The target was the molybdopterin synthase catalytic subunit from Planctomycetota.

Target sequence: MSPHHLVQLTDDAIDCVPLMAWIADPDVGAHAWFLGVTRRTTGDRVTQLLSYEAHRPMATQELRRLASEAIKRFELTKLVIVHRLGEVPVGEASVALGCSSPHRKQSFAALPWIMDQLKTDVPIWKRETFTDGSTQWMHPNESPSAPSHSSELDSDEPDLRISN

Starting binder sequence: MNIREYKAMKEREAEREKQAIFKEYDELLEQLKEAKEKGESEEKEKEIQDKAEAFRARFREFMRKSMKMFKVIDAQQRIEDARENGGAAALLNN

A model of the two together, with the target as the first chain:
């Protein structure tokens, strides 16, 4: 078992403290983190509710594939990708992305590339509800609303196994 | 058909297509699991991976088409909503 990455879909608020500890290593000289956070405003509308939905089987597989590819491409030591599903309040993170490497250049280069791939290939999308009751498809990959699977409590377990 | 009914129809169509796409992907995932459990050849695994790449392209195209279409629908709905409000104002001014 070689836990070079930790990928997780969760229905709970993201707790970054243990994640930041997990990517540490004696041979690591740099950590880098990105948090995608819910903003209060979208254009001329005020956000009432923001929620994230996923097709969990595909999203989990694509996150694992992306993490393995990123580690190889950027020679990362460890990589964390956690995405929250369901309702994400203003000011809270929907995604935490962290990586570690011997030198800062590797980790800095990885973050924007990983986020671009995540938005392109991973079936996680958000639905925004505004104070006037209207709704809108939103990035990362805008799609029609689907029944929420975030109410499935037994689907929040972390993936501790590495699979290809 | 008014714009709100048209939007609801297109939302149902998009949802059905999305579910069909994910069902196909779930079947492909099952094939990949079976191939790994049986220790199948590199050629078989590559065949499954090529199908997964084609599926990712199909999903991206579905998302792009859906986003473009709903932007147009939402713009038309805003136009129709403004006409309804303006019409009411015109009646009150007469």
């Amino acid at each position: 078992m070689s836990p070079h990455h930790l990928v997780q879909l969760t229905d709970d608020a993201i707790d970054c403290v243990p994640l930041m500890a997990w990517i540490a290593d004696p041979d690591v000289g740099a950590h880098a983190w990105f948090l995608g956070v819910t903003r209060r405003t979208t254009g001329d509308r005020v956000t009432q509710l923001l929620s994230y939905e996923a097709h969990r089987p595909m999203a989990t597989q694509e996150l694992r594939r992306l993490a393995s590819e990123a580690i190889k491409r950027f020679e990362l030591t460890k990589l964390v990708i956690v995405h929250r599903l369901g309702e994400v309040p203003v000011g809270e993170a929907s995604v935490a992305l962290g990586c570690s490497s011997p030198h800062r250049k590797q980790s800095f280069a990885a973050l924007p590339w990983i986020m671009d791939q995540l938005k392109t290939d991973v079936p996680i999308w958000k639905r925004e509800t505004f104070t006037d009751g209207s709704t809108q498809w939103m990035h990362p990959n805008e799609s029609p609303s689907a029944p929420s699977h975030s109410s499935e409590l037994d689907s929040d377990e972390p993936d501790l196994r590495i699979s290809n | 058909m008014n714009i709100r009914e048209y939007k609801a129809m297109k939302e149902r169509e998009a949802e059905r297509e999305k579910q069909a796409i994910f069902k196909e992907y779930d079947e492909l995932l099952e094939q990949l699991k079976e191939a790994k459990e049986k220790g199948e050849s590199e050629e078989k695994e590559k065949e499954i991976q090529d199908k997964a790449e084609a599926f990712r392209a199909r999903f991206r195209e579905f998302m792009r088409k859906s986003m473009k279409m709903f932007k147009v629908i939402d713009a038309q709905q805003r136009i129709e909503d403004a006409r309804e409000n303006g019409g009411a104002a015109a009646l009150l001014n007469n």

All structures and effects on binding described here were computed rather than measured.

## Candidate 1

The first mutation was M to H at position 67, in the binder's second helix. The starting design had no reliable placement on the target, so M67 had no assignable partners. Predicted binding was essentially unchanged, and the mutation was not kept. H67 rested against target E142, a contact that apparently added little.

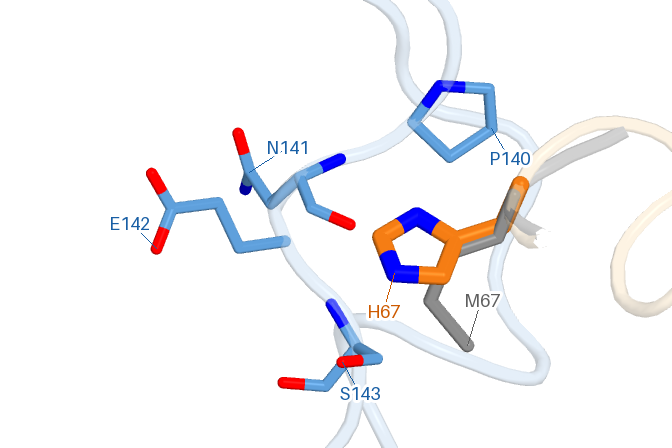
M to H at position 67, with the old side chain in gray, the new one in orange, and target P140, N141, E142 and S143 in blue. Dashes in these pictures mark polar contacts in a single prediction; the text follows the consensus of the predictions, so the two can differ.

## Candidate 2

Three mutations were made together: E to V at position 15 and L to E at position 29 in the first helix, and R to K at position 56 in the second. None of the old residues had defined contacts. By the score, this candidate was about level with the starting design, which was retained. Its placement was also uncertain, leaving no contacts to interpret.

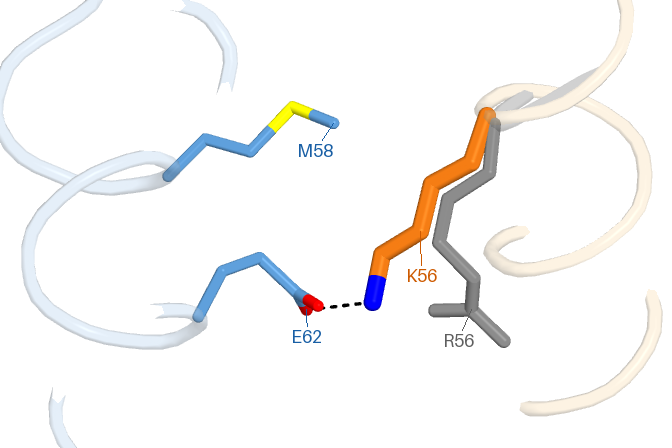
R to K at position 56, near target M58 and E62.

## Candidate 3

The mutation R to M at position 56 replaced a positive side chain, whose partners were unknown, with a flexible nonpolar one. Predicted binding stayed about the same, and R56 remained. The model could not place this binder either, so the result said little about the role of charge here.

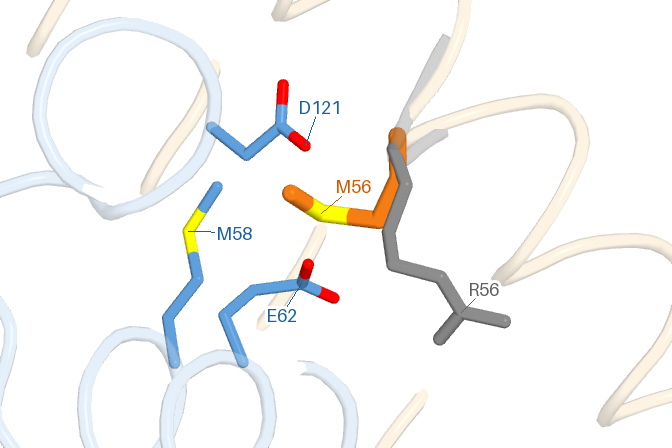
R to M at position 56, with target M58, E62 and D121.

## Candidate 4

Farther along the second helix, F to H at position 70 substituted a smaller, more polar ring for one with no established contacts. The candidate was neither clearly superior nor inferior by the score and was set aside. H70 had no dependable location on the target.

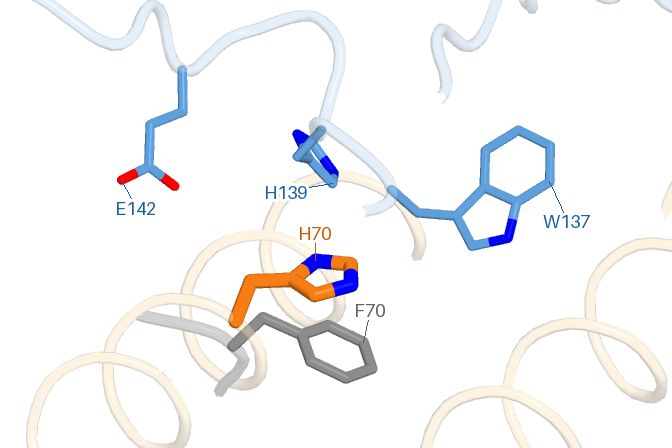
F to H at position 70, near target W137, H139 and E142.

## Candidate 5

In the same helix, R to Y at position 60 exchanged a charged residue, again without defined partners, for an aromatic one. This was predicted to leave binding much as it was, and R60 stayed. No trustworthy arrangement of the complex emerged.

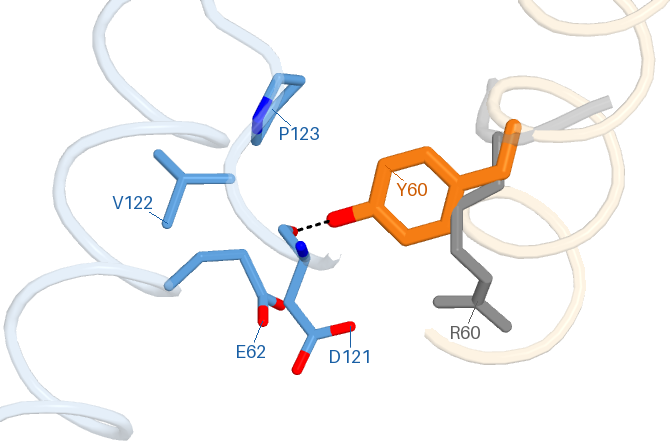
R to Y at position 60, with target E62, D121, V122 and P123.

## Candidate 6

The mutation F to L at position 70 removed the aromatic ring, whose contacts were unresolved, while keeping the site hydrophobic. Predicted binding hardly moved, and the mutation was dropped. Like histidine at this position, leucine left the binder's placement in doubt.

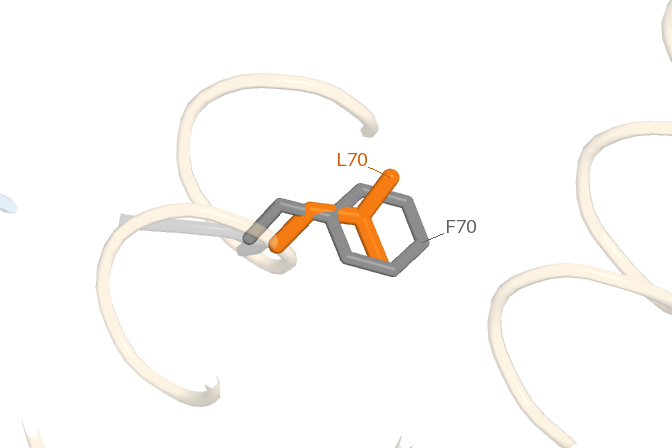
F to L at position 70, with no target residue near enough to be drawn.

## Candidate 7

This candidate combined D to L at position 26, in the first helix, with R to H at position 56 and F to Y at position 62, in the second. The old residues had no assignable partners. Predicted binding was weaker, so the starting design remained the best design so far. Without a reliable complex, the loss could not be traced to any contact or single mutation.

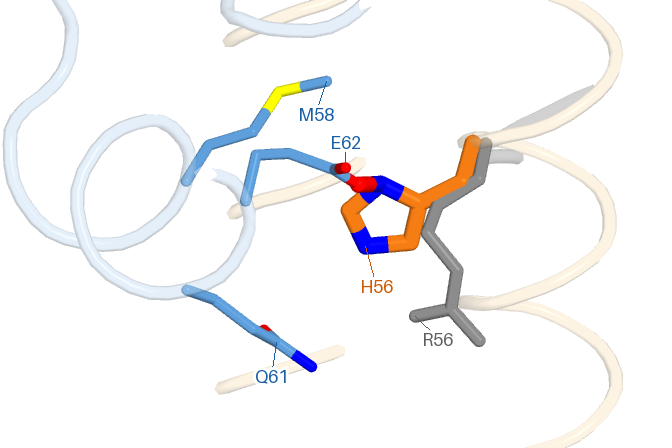
R to H at position 56, near target M58, Q61 and E62.

## Candidate 8

In the first helix, K to Y at position 36 put an aromatic ring in place of a lysine with no known contacts. The score was about the same, and the mutation was not carried forward. Y36 formed no lasting contact with the target, which may explain its lack of effect.

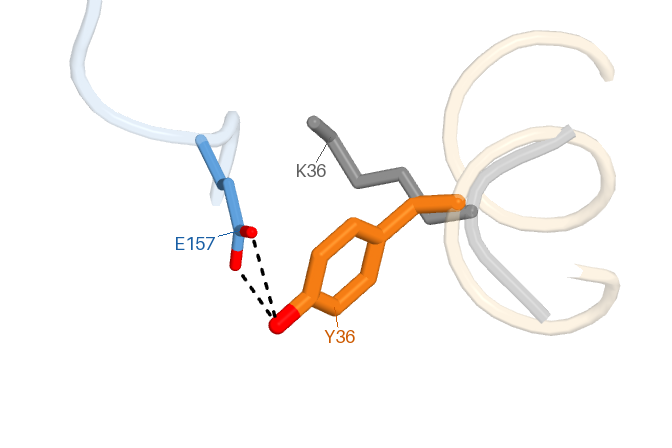
K to Y at position 36, with target E157.

## Candidate 9

The mutation M to K at position 63 introduced a positive charge in the second helix, where the methionine had no defined partners. It was predicted to strengthen binding, and this candidate became the best design so far.

K63 formed hydrogen bonds to the backbone of target K119 and T120. Lysine is long and flexible like methionine, but its amino group can donate hydrogen bonds to carbonyl oxygens. These bonds probably helped anchor the binder in a definite position.

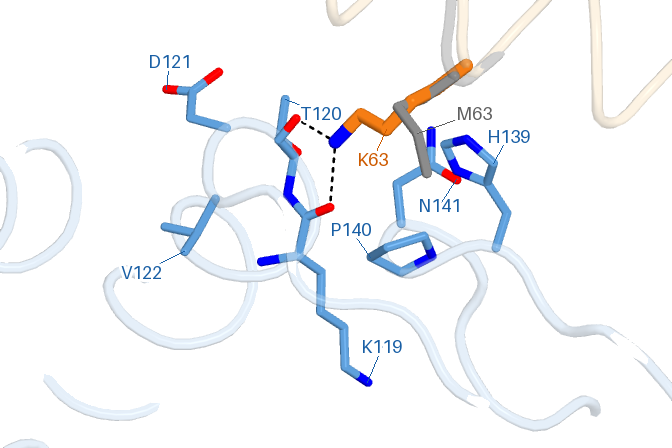
M to K at position 63, with target residues including K119, T120 and D121.

## Candidate 10

The second helix received D to E at position 50, F to Y at position 59 and M to R at position 67. Beforehand, D50 had no persistent partner, F59 lay against target M58 and P123, and M67 grazed target H139. The combination was superior by the score, and all three mutations joined K63 in the best design so far.

Y59 still lay against M58 and P123, while neither E50 nor R67 engaged the target consistently. The binder shifted, bringing its Y25 against target E62 and taking its K18 off target W125. The repositioning may have helped, but no individual mutation could be credited.

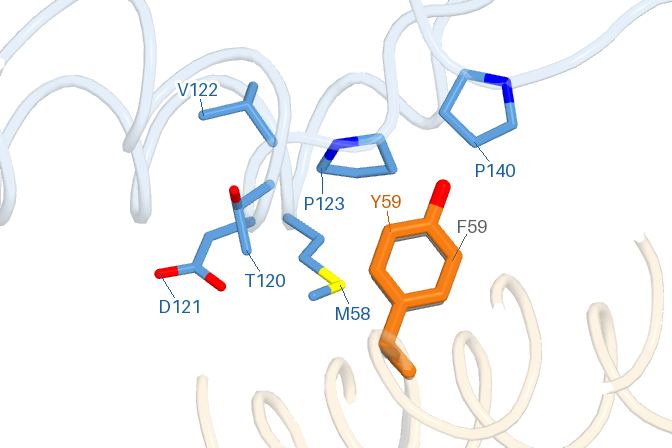
F to Y at position 59, with target residues including M58, V122 and P123.

## Candidate 11

Here L to E at position 29 was combined with Y to F at position 59 and R to K at position 60. L29 had packed against target P57 and Q61, and Y59 against target M58 and P123. R60 had touched target T120 and formed a salt bridge with target D121. Predicted binding was weaker, and the set was discarded.

E29 only brushed Q61, and K60 kept the salt bridge but lost T120. F59 retained its partners and added target V122 and W125. As the binder moved, its K18 regained W125, and its Y25 left target Q61 and E62 for H55. Losing leucine's nonpolar packing was a plausible cost, although the three effects could not be separated.

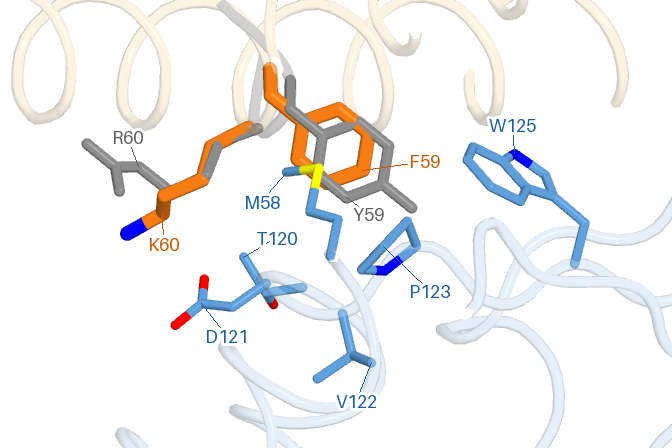
Y to F at position 59 and R to K at position 60, with target M58, T120, D121, V122, P123 and W125.

## Candidate 12

The mutation Y to E at position 25 altered a first-helix residue that lay against target M58, Q61 and E62 and hydrogen-bonded to E62. The candidate was far inferior by the score, and Y25 was retained. The binder could no longer be placed reliably. Removal of the broad ring probably cost important packing, and a negative charge near E62 may have added repulsion.

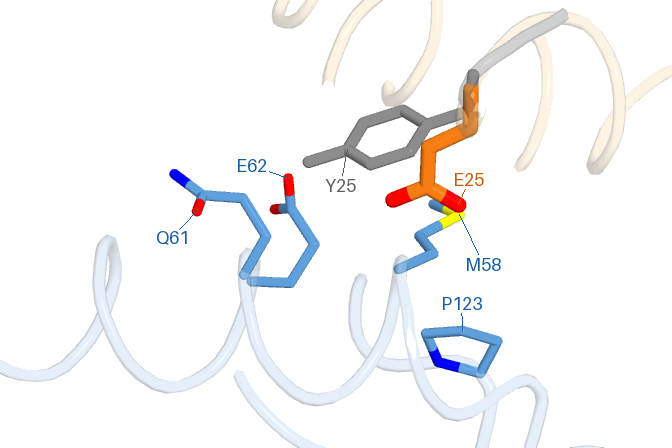
Y to E at position 25, overlaid on the earlier design's pose beside target M58, Q61, E62 and P123.

## Candidate 13

The next mutation was D to T at position 26. The aspartate had hydrogen-bonded to target H55 and nestled against both H55 and P57. Predicted binding was much weaker, so D26 stayed.

T26 made only glancing contact with these residues. The binder also shifted, separating its Y25 from target Q61 and its L29 from P57. Threonine's short, branched side chain apparently could not replace the carboxylate as a partner for the histidine.

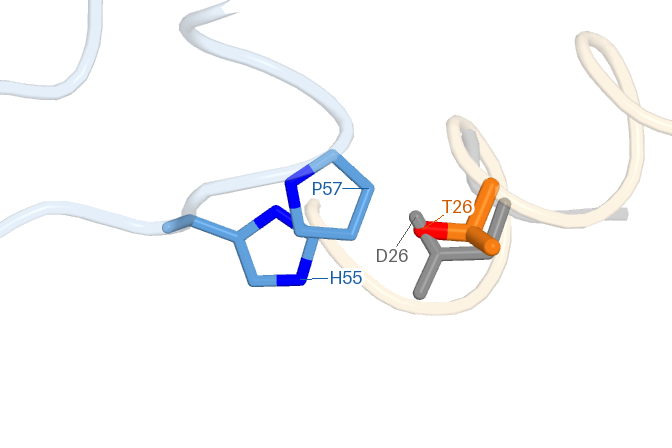
D to T at position 26, beside target H55 and P57.

## Candidate 14

With Y to I at position 25, a branched hydrophobic residue replaced the tyrosine that contacted target M58, Q61 and E62. This was predicted to weaken binding greatly and was not kept. The binder again lost its defined placement. Because isoleucine is uncharged, repulsion could not explain both results at this position, and the size and flat shape of tyrosine seemed the likelier requirement.

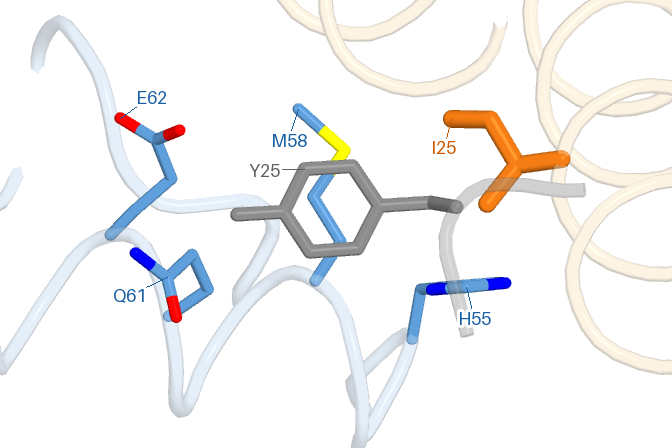
Y to I at position 25, with target H55, M58, Q61 and E62.

## Candidate 15

The mutation D to E at position 26 lengthened the acidic side chain that met target H55 and P57. By the score, the candidate was inferior, and aspartate was retained. E26 preserved the hydrogen bond to H55 and the packing against both residues, so the contacts alone did not explain the loss. The binder did shift, suggesting that the extra length required a less favorable fit, though at a smaller cost than with threonine.

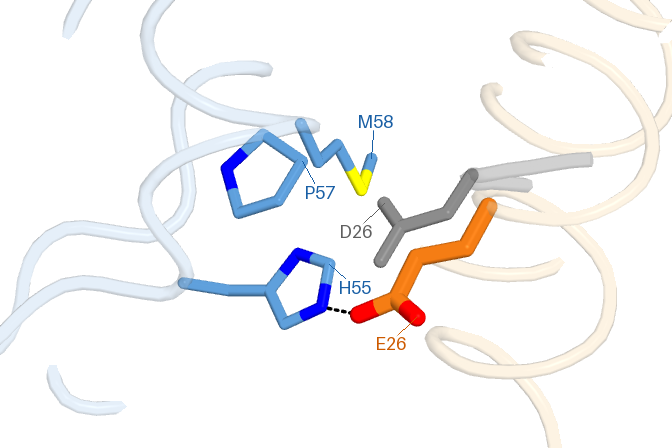
D to E at position 26, near target H55, P57 and M58.

## Candidate 16

In the second helix, F to V at position 55 shrank a bulky residue that had no sustained contact with the target. Predicted binding was stronger, and V55 became part of the best design so far.

V55 itself only grazed target M58, but the binder settled differently. Its Y25 moved onto target H55 and P57, giving up Q61 and E62, including the hydrogen bond. Binder E53 also approached the like-charged target E62. The smaller side chain may have allowed a better overall fit that outweighed these apparent costs.

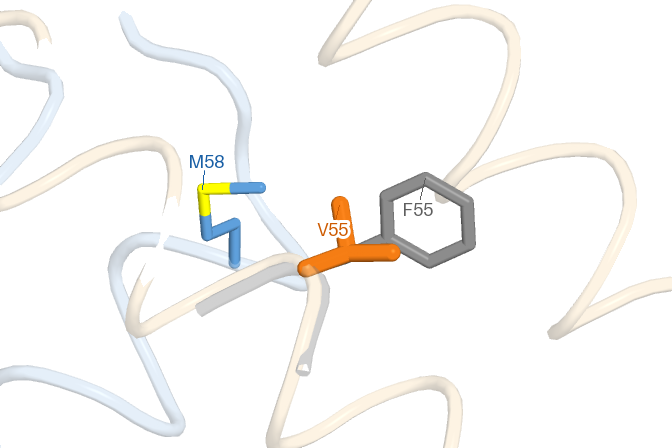
F to V at position 55, beside target M58.

## Candidate 17

The mutation F to R at position 22 replaced a first-helix ring that sat against target H55, M58, P123 and W125. It was predicted to weaken binding and was not adopted.

R22 kept H55 and M58 and formed a salt bridge with target E53, but lost P123 and W125. In the shifted complex, binder K18 also paired with target E53 and touched W125, while binder Y59 hydrogen-bonded to W125. These additions apparently could not compensate for removing a ring from a largely nonpolar patch.

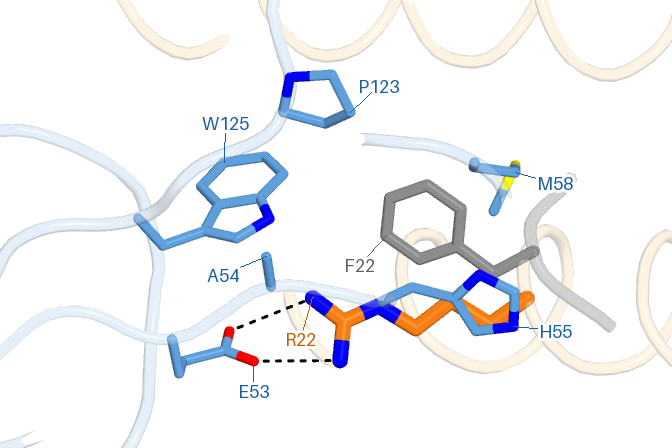
F to R at position 22, with target E53, A54, H55, M58, P123 and W125.

## Candidate 18

The mutation R to E at position 56 reversed the charge of a residue that lay along target M58, Q61 and E62 and formed a salt bridge with E62. The candidate was inferior by the score, so R56 remained. The binder moved, and E56 lost the packing and placed its negative charge near E62. Exchanging attraction for repulsion probably contributed, even though binder E53 was no longer close to that glutamate.

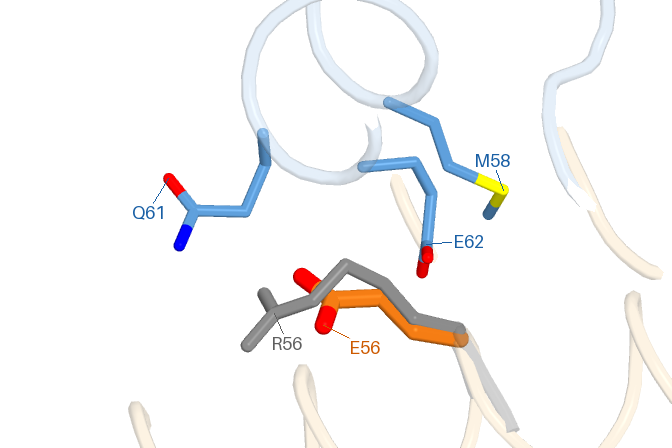
R to E at position 56, near target M58, Q61 and E62.

## What the target wants from a binder

Candidate 16 was the best design overall, with far stronger predicted binding than the start and a confidently modelled interface. Its new residues were E50, V55, Y59, K63 and R67.

Final binder sequence: MNIREYKAMKEREAEREKQAIFKEYDELLEQLKEAKEKGESEEKEKEIQEKAEAVRARYREFKRKSRKMFKVIDAQQRIEDARENGGAAALLNN

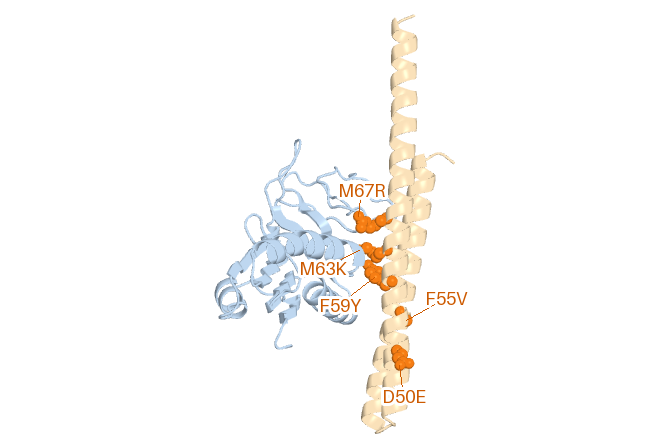
The whole final complex, with the target in pale blue, the binder in pale orange and the side chains that differ from the start as orange spheres.

In the binder's first helix, the predictions favored aromatic rings at positions 22 and 25, together covering target H55, P57, M58, P123 and W125. They also favored aspartate at position 26 to hydrogen-bond with H55. Binder L29 added packing against P57, although it was never mutated alone.

In the second helix, they favored lysine at position 63 to reach the backbone of target K119, arginine at 56 to pair with target E62, and valine over phenylalanine at 55. Binder Y59 covered target M58 and P123, binder R60 paired with E62 despite the nearby positive target R65, and binder F70 rested on target P140. Support for these three came mainly from the modelled contacts.

The predictions argued against replacing the rings at positions 22 and 25, lengthening or removing the acidic side chain at 26, and placing a negative charge at 56.